# Side-chain changes in a minibinder against the DAL5 permease

The target was the DAL5 allantoate/ureidosuccinate permease of the *Fusarium fujikuroi* species complex, possibly only one domain of it.

Target sequence: MSAPPSSDTPWSLNNKTAIVTGGSRGIGQAISIHLARKGLTKLAITYASNIKAAEETLKRCQELGVEQAIAIKADALDPQFGPKTIAEVVKRLDTTVVDILVNNAVLEDEVAEIAVGAERDRDG

Starting binder sequence: MSRRRRLLEIIIRDGDGDELLRFVARSDTPDASVQPMSDDVPPDERRRMVRLSRELADILRRN

A model of the two together, with the target as the first chain:
């Protein structure tokens, strides 16, 4: 089995940190695994209620080479969940920035459930 | 019984946390929108970000 390609790959996610909302199962899990295959170094996923599914996603990503992976319980109806999630990621993954945010949402009657990093930018 | 429709929003940032690109795709259409947040991003780098975003959108549509 050959090693993953080095830095000449068309765009490796080495040394990148990503957040995937709703990453415990389904589409969010598949996205997390895809990012891991692209060489992602640090991953955070959010989940609503099923931590066991979230942990399974993390394990799969770590098997694919993700060095640090965490799951964050999130309340998508909390207007501060985006900033809180980013702050927790910075702290727990020992990183200065989140390079990639993937907001994954259901479009039934509302789109407000989707945002980590949405525009609620308030200084202070 | 309705199909669940999903939206995927991908935000890519530089090392200072400034937004470089925002990509939005929906599960119910092949179209996507790209909203570049910075004019300073080199065209080659922008294309790589868009390519990643489209790969993730393909996952959205396969599931």
């Amino acid at each position: 089995m050959s090693a993953p390609p080095s830095s000449d790959t068309p765009w490796s996610l080495n040394n990148k940190t990503a957040i995937v909302t709703g990453g415990s199962r389904g589409i969010g899990q598949a996205i997390s695994i895809h990012l891991a295959r692209k060489g992602l170094t640090k991953l955070a996923i959010t989940y609503a209620s099923n931590i066991k599914a979230a942990e399974e996603t993390l394990k799969r990503c770590q098997e694919l080479g993700v060095e640090q992976a965490i799951a964050i319980k999130a309340d998508a109806l909390d207007p501060q969940f985006g900033p809180k999630t980013i702050a927790e990621v910075v702290k727990r993954l020992d990183t200065t920035v989140v390079d990639i945010l993937v907001n994954n949402a259901v479009l039934e009657d509302e789109v407000a459930e989707i945002a980590v990093g949405a525009e609620r930018d308030r200084d202070g | 019984m309705s199909r669940r429709r999903r939206l995927l929003e991908i935000i890519i940032r530089d090392g200072d946390g400034d937004e470089l690109l925002r990509f939005v795709a929906r599960s119910d259409t092949p179209d996507a929108s790209v909203q570049p947040m910075s004019d300073d991003v080199p065209p080659d780098e922008r294309r790589r970000m868009v390519r990643l975003s489209r790969e993730l959108a393909d996952i959205l549509r396969r599931n």

All structures and binding effects described here were computed, and none was measured.

## 1. L52M and L56E

The first design changed two leucines in the binder's helix: L52 lay against target W11 and L35, and L56 against target I31, H34 and L35. The model suggested that the pair left affinity far lower than in the starting binder, which remained the incumbent, or best design so far. No reliable complex emerged, probably because glutamate buried a charge in a hydrophobic patch.

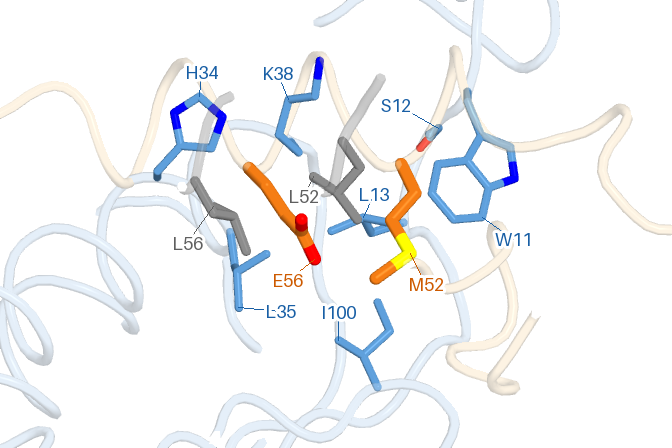
L56E and L52M are overlaid on the earlier pose near target W11, H34 and L35, with old side chains gray, new ones orange and target residues blue. Each close-up shows one of several predicted models, with close polar atoms joined by dashes; the discussion ignores those that don't recur across predictions.

## 2. R48L and L60E

In the same helix, R48 rested on target W11 and L60 on target I27. Judged against the incumbent, these changes conferred greatly diminished predicted binding. The binder's placement became uncertain, and glutamate may have been a poor partner for the nonpolar I27.

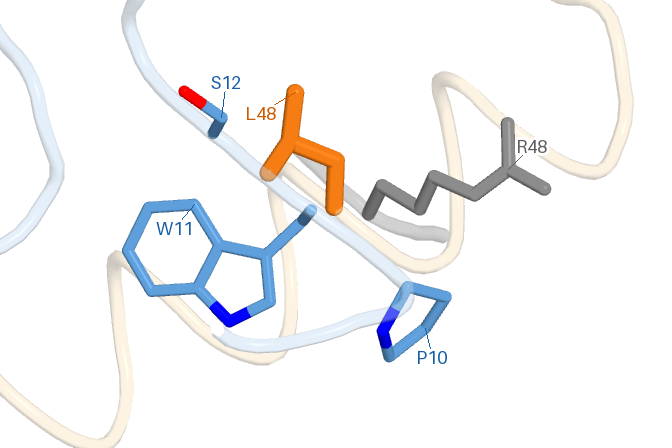
R48L is shown beside target P10, W11 and S12.

## 3. L7Y and R26D

L7, in the binder's first strand, made a backbone hydrogen bond with target A105. Both it and R26, in the second strand, leaned on target L107. The double mutation severely compromised predicted affinity. The pose shifted: Y7 kept the backbone bond but packed on target A105 instead, and D26 made no lasting contact. Uncovering L107 was a plausible cause.

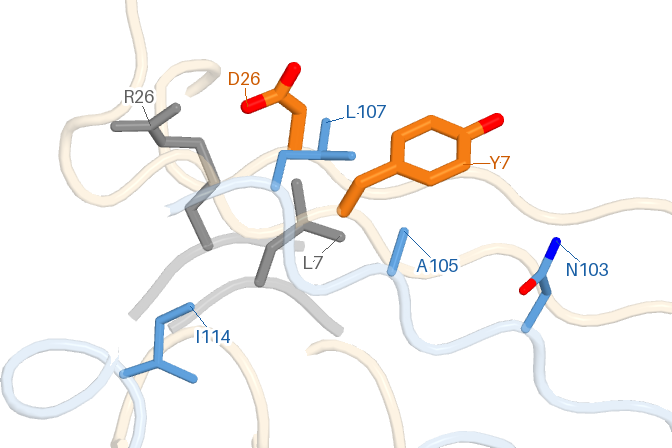
L7Y and R26D are shown with target N103, A105 and L107.

## 4. G17P and L52Y

Binder G17, in a loop, grazed target V97, while L52 sat against target W11 and L35. Under these changes, modelled binding was far worse, and no dependable pose was found. Tyrosine may have crowded the leucine's site, or proline may have strained the loop.

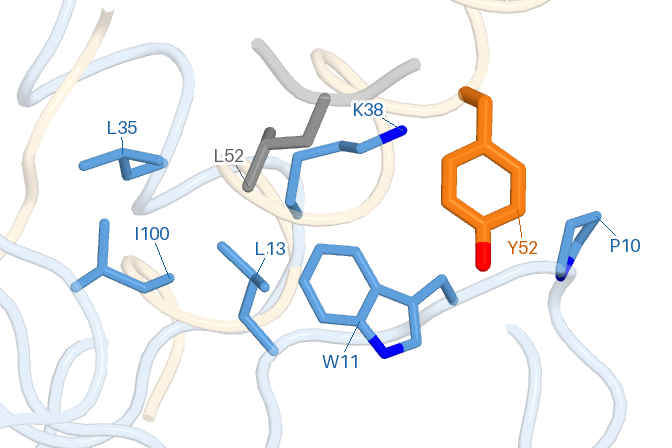
L52Y is overlaid on the earlier pose among target W11, L13 and L35.

## 5. L7W and E9L

Binder L7 paired with target A105 and touched L107, while binder E9 hydrogen-bonded to target N103 through both backbone and side chain. The model suggested that this design left affinity far lower than before. Its pose was unresolved. Leucine could not supply the side-chain bond, and tryptophan was perhaps too bulky.

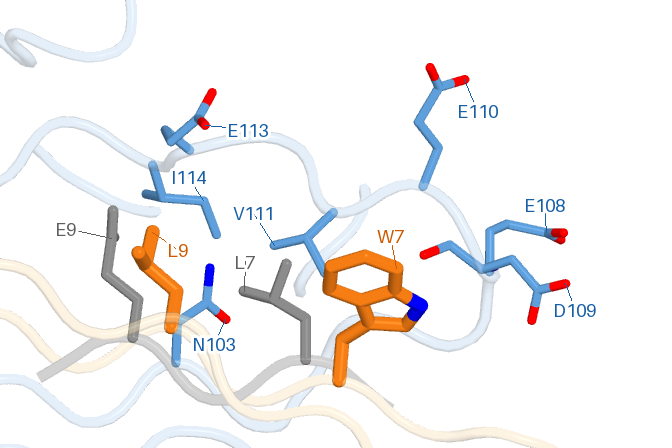
L7W and E9L are shown near target N103, E113 and I114.

## 6. R6N, G15F, E19R and R22Q

Binder R6, in the first strand, lay on target I27, and G15, in a loop, brushed target V97. Neither E19 nor R22 had a steady partner. Against the incumbent, the set conferred much weaker predicted binding, with no credible pose. Asparagine may have been too short to cover I27, although the other changes clouded that reading.

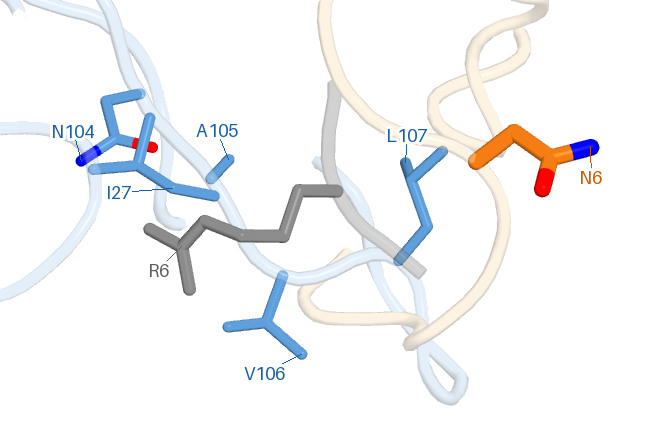
R6N is overlaid on the earlier pose near target I27 and V106.

## 7. R6W and M49F

Aromatic rings replaced binder R6, which touched target I27, and helix residue M49, which touched target W11. The mutations sharply compromised computed affinity. The binder could not be placed reliably, possibly because rigid rings fitted poorly where flexible chains had lain.

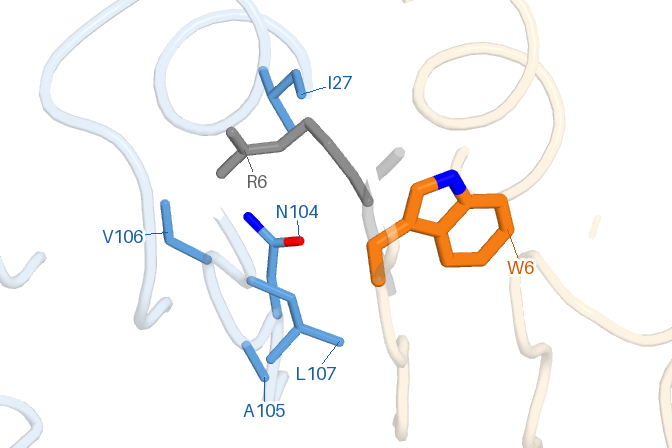
R6W is shown with target I27, N104 and V106.

## 8. I11L and L56E

Binder I11 paired with and packed against target L101, while L56 lay among target I31, H34 and L35. Under these changes, predicted binding was far worse. As in design 1, no trustworthy complex formed, which cast suspicion on the shared L56E, though it was never tested alone.

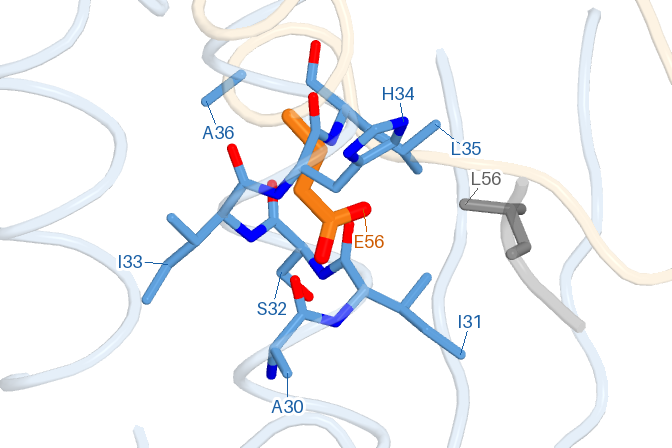
L56E is overlaid on the earlier pose beside target I31, H34 and L35.

## 9. R13F and M49Q

Binder R13 formed a backbone hydrogen bond with target D99 at the end of the first strand, and M49 rested on target W11. The model suggested that these changes left affinity higher than before, and the design became the incumbent.

F13 kept the backbone bond and added packing on target L101, while Q49 only skimmed W11. Binder R4 also gained contact with target V106. The ring's added nonpolar contact may have helped, but the two changes were not separated.

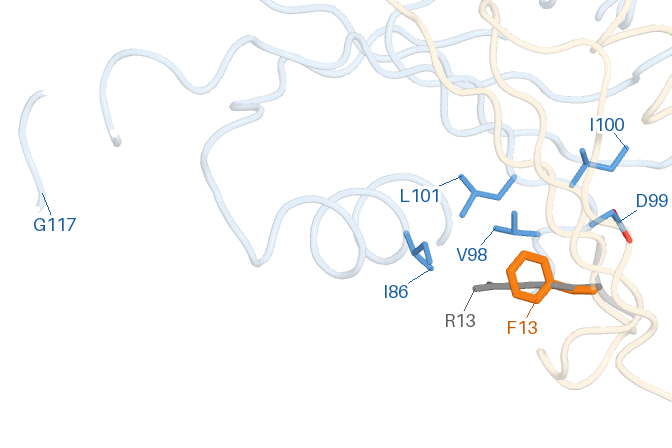
R13F is shown with target V98, D99 and L101.

## 10. L7K and M37L

Binder L7 bonded to the backbone of target A105 and packed on L107, whereas loop residue M37 had no regular target contact. Judged against the incumbent, the pair conferred improved predicted binding, and both changes were carried forward.

K7 preserved both interactions, presumably using its long aliphatic stem for the packing, and L37 stayed clear of the target. Elsewhere, binder R6 reached target V106 and binder L52 reached target L13. Contacts at the changed positions did not explain the gain.

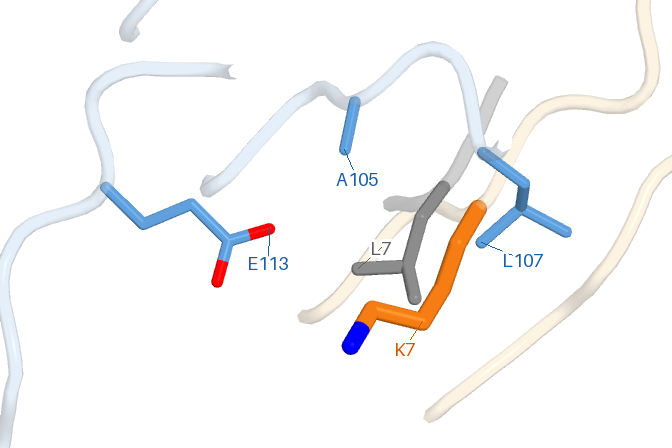
L7K is shown near target A105, L107 and E113.

## 11. R5H and L52P

Binder loop residue R5 paired with and packed on target L107, and formed a salt bridge with E108. Binder L52 touched target W11, L13 and L35. These mutations greatly compromised predicted affinity and left no convincing pose. Proline probably disrupted the helix, and the mostly neutral histidine was unlikely to sustain the salt bridge.

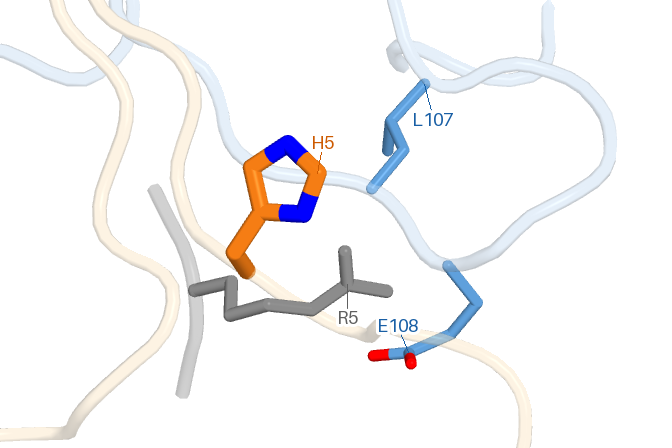
R5H is shown beside target L107 and E108.

## 12. F13R, E19V, R22E and R48K

In the incumbent, F13 paired with target D99 and packed on L101 and V116. Binder E19 and R22 hydrogen-bonded to the backbone of target G117 and V116, respectively, and R48 lay on target W11. Under the four changes, modelled binding was far worse, with the pose undetermined. Weaker contact around V116 may have contributed. F13R alone seemed an unlikely explanation, since the starting binder had docked with arginine there.

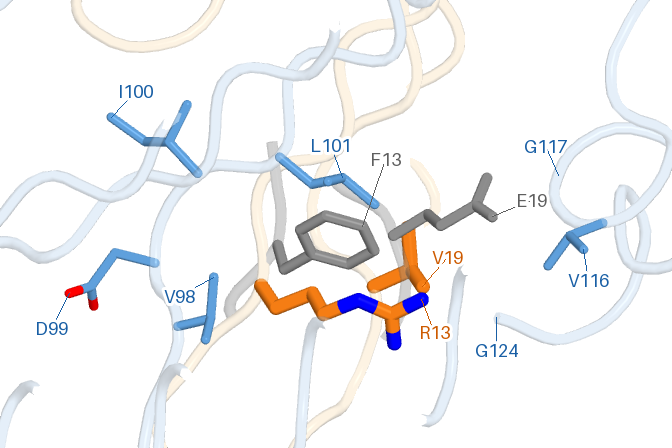
F13R and E19V are shown near target D99, L101, V116 and G117.

## 13. E9L and L60D

Binder E9 hydrogen-bonded to target N103, while L60 by now only grazed target I27. The model suggested that this pair left affinity far lower than before. No reliable pose remained. Each change echoed an earlier setback: removing a polar partner for N103, and placing an acid near I27.

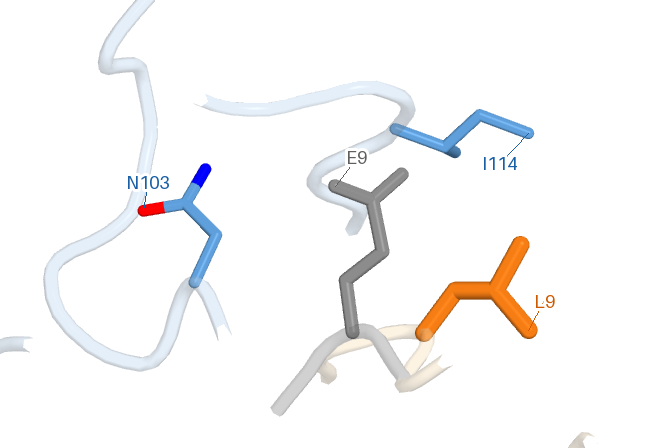
E9L is shown with target N103 and I114.

## 14. L8K and E55S

Binder strand residue L8 nestled among target I31, V102 and N104. Helix residue E55 packed on and hydrogen-bonded to target H34, and formed a salt bridge with K38. Against the incumbent, the changes conferred greatly diminished predicted binding, and docking became uncertain. Lysine probably brought charge into a largely nonpolar site, while serine could not replace the salt bridge.

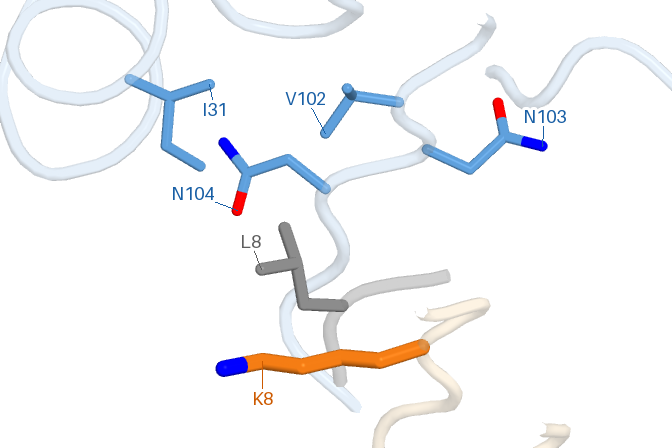
L8K is overlaid on the earlier pose among target I31, V102 and N104.

## 15. R4Y and I11F

Binder loop residue R4 packed on target V106 and formed a salt bridge with D109. Binder I11 paired with target L101 and touched both it and V116. The two mutations compromised predicted affinity. Y4 lost the salt bridge and scarcely reached V106, while F11 retained L101 but lost V116. Either loss could have accounted for the decline.

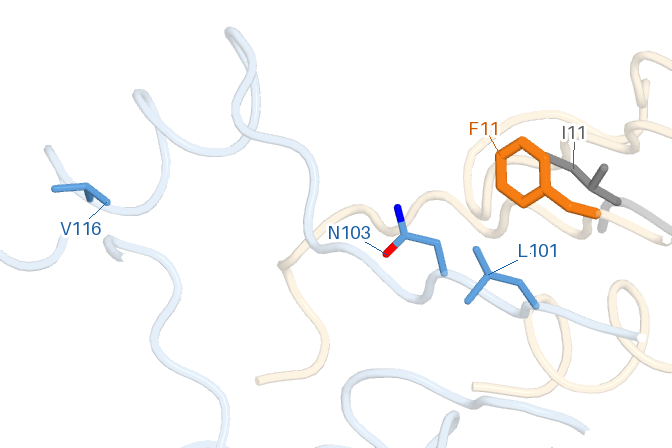
I11F is shown with target L101, N103 and V116.

## 16. R4H, R6I, E9V and G15L

Binder R4 engaged target V106 and D109, and R6 covered target I27 and V106. Binder E9 bonded to target N103, and G15 brushed target V97. Under this combination, computed binding was far worse. H4 had no stable contact, I6 kept only V106, and V9 kept only its backbone bond. L15 packed on V97, apparently too little to offset those losses.

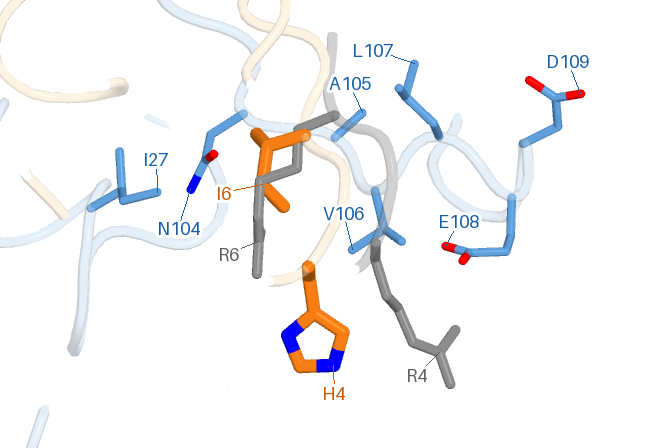
R6I and R4H are shown near target I27, V106 and D109.

## 17. L8H and I10L

Binder L8 and I10 both packed on target V102, with L8 also touching target I31 and N104. The model suggested that these changes left affinity far lower than before, and it found no secure pose. Histidine, like lysine earlier, may have been too polar for position 8.

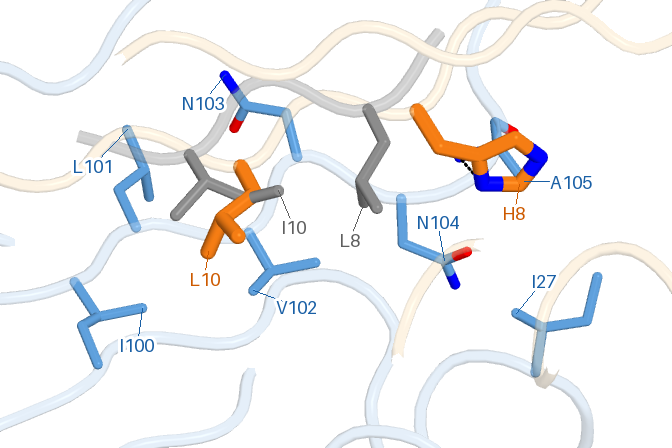
L8H and I10L are shown with target I27, V102 and N104.

## 18. E19P, D31E, R48D and L60M

In the binder's loops, E19 bonded to the backbone of target G117, and D31 had no steady partner. In its helix, R48 lay on target W11 and L60 grazed target I27. Judged against the incumbent, this set conferred improved predicted binding, and all four changes were kept.

D48 packed on W11 and hydrogen-bonded to its backbone, M60 settled against I27, and binder Q49 regained packing on W11. Neither P19 nor E31 held a target contact, and binder F13 lost its packing on target L101. Firmer anchoring of the helix was a plausible explanation, although no change was isolated.

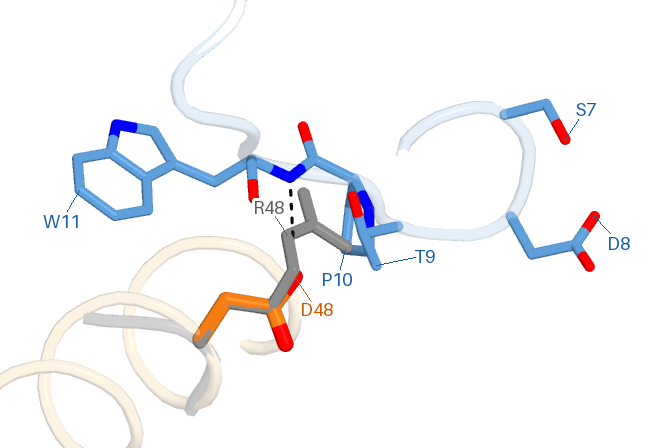
R48D is shown beside target T9, P10 and W11.

## What the predictions favored

Design 18 was the best overall. It had a confidently modelled interface and far better predicted binding than the start, and carried L7K, R13F, E19P, D31E, M37L, R48D, M49Q and L60M.

Final binder sequence: MSRRRRKLEIIIFDGDGDPLLRFVARSDTPEASVQPLSDDVPPDERRDQVRLSRELADIMRRN

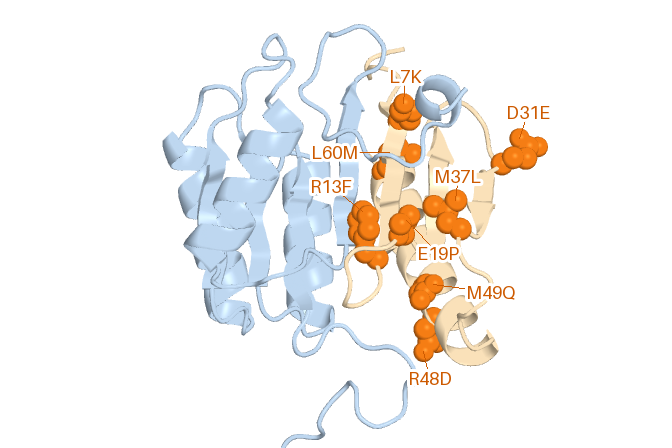
The whole final complex is shown with the target pale blue, the binder pale orange and side chains that differ from the start as orange spheres.

Because changes always came in groups, preferences at single positions remained inferences. The predictions favored a strand whose positions 5, 7, 9, 11 and 13 paired with the backbone of target L107, A105, N103, L101 and D99. Along it they favored aliphatic L8, I10 and I11, a polar E9 for target N103, a flexible K7 over target L107, and F13 near target V116. Binder R4 and R5 suited the target's acidic D109 and E108, while R6 covered target I27 and V106.

In the binder's helix, the predictions favored nonpolar L52, L56, I59 and M60 against the target surface formed by W11, I27, I31, H34 and L35. Acidic side chains suited its edges, with E55 meeting target H34 and K38, and D48 bonding to the backbone of target W11.

The predictions argued against charged or polar groups at binder positions 8, 56 and 60, aromatic rings at 4, 6, 7 and 11, nonpolar replacements for E9, and proline or added bulk at 52.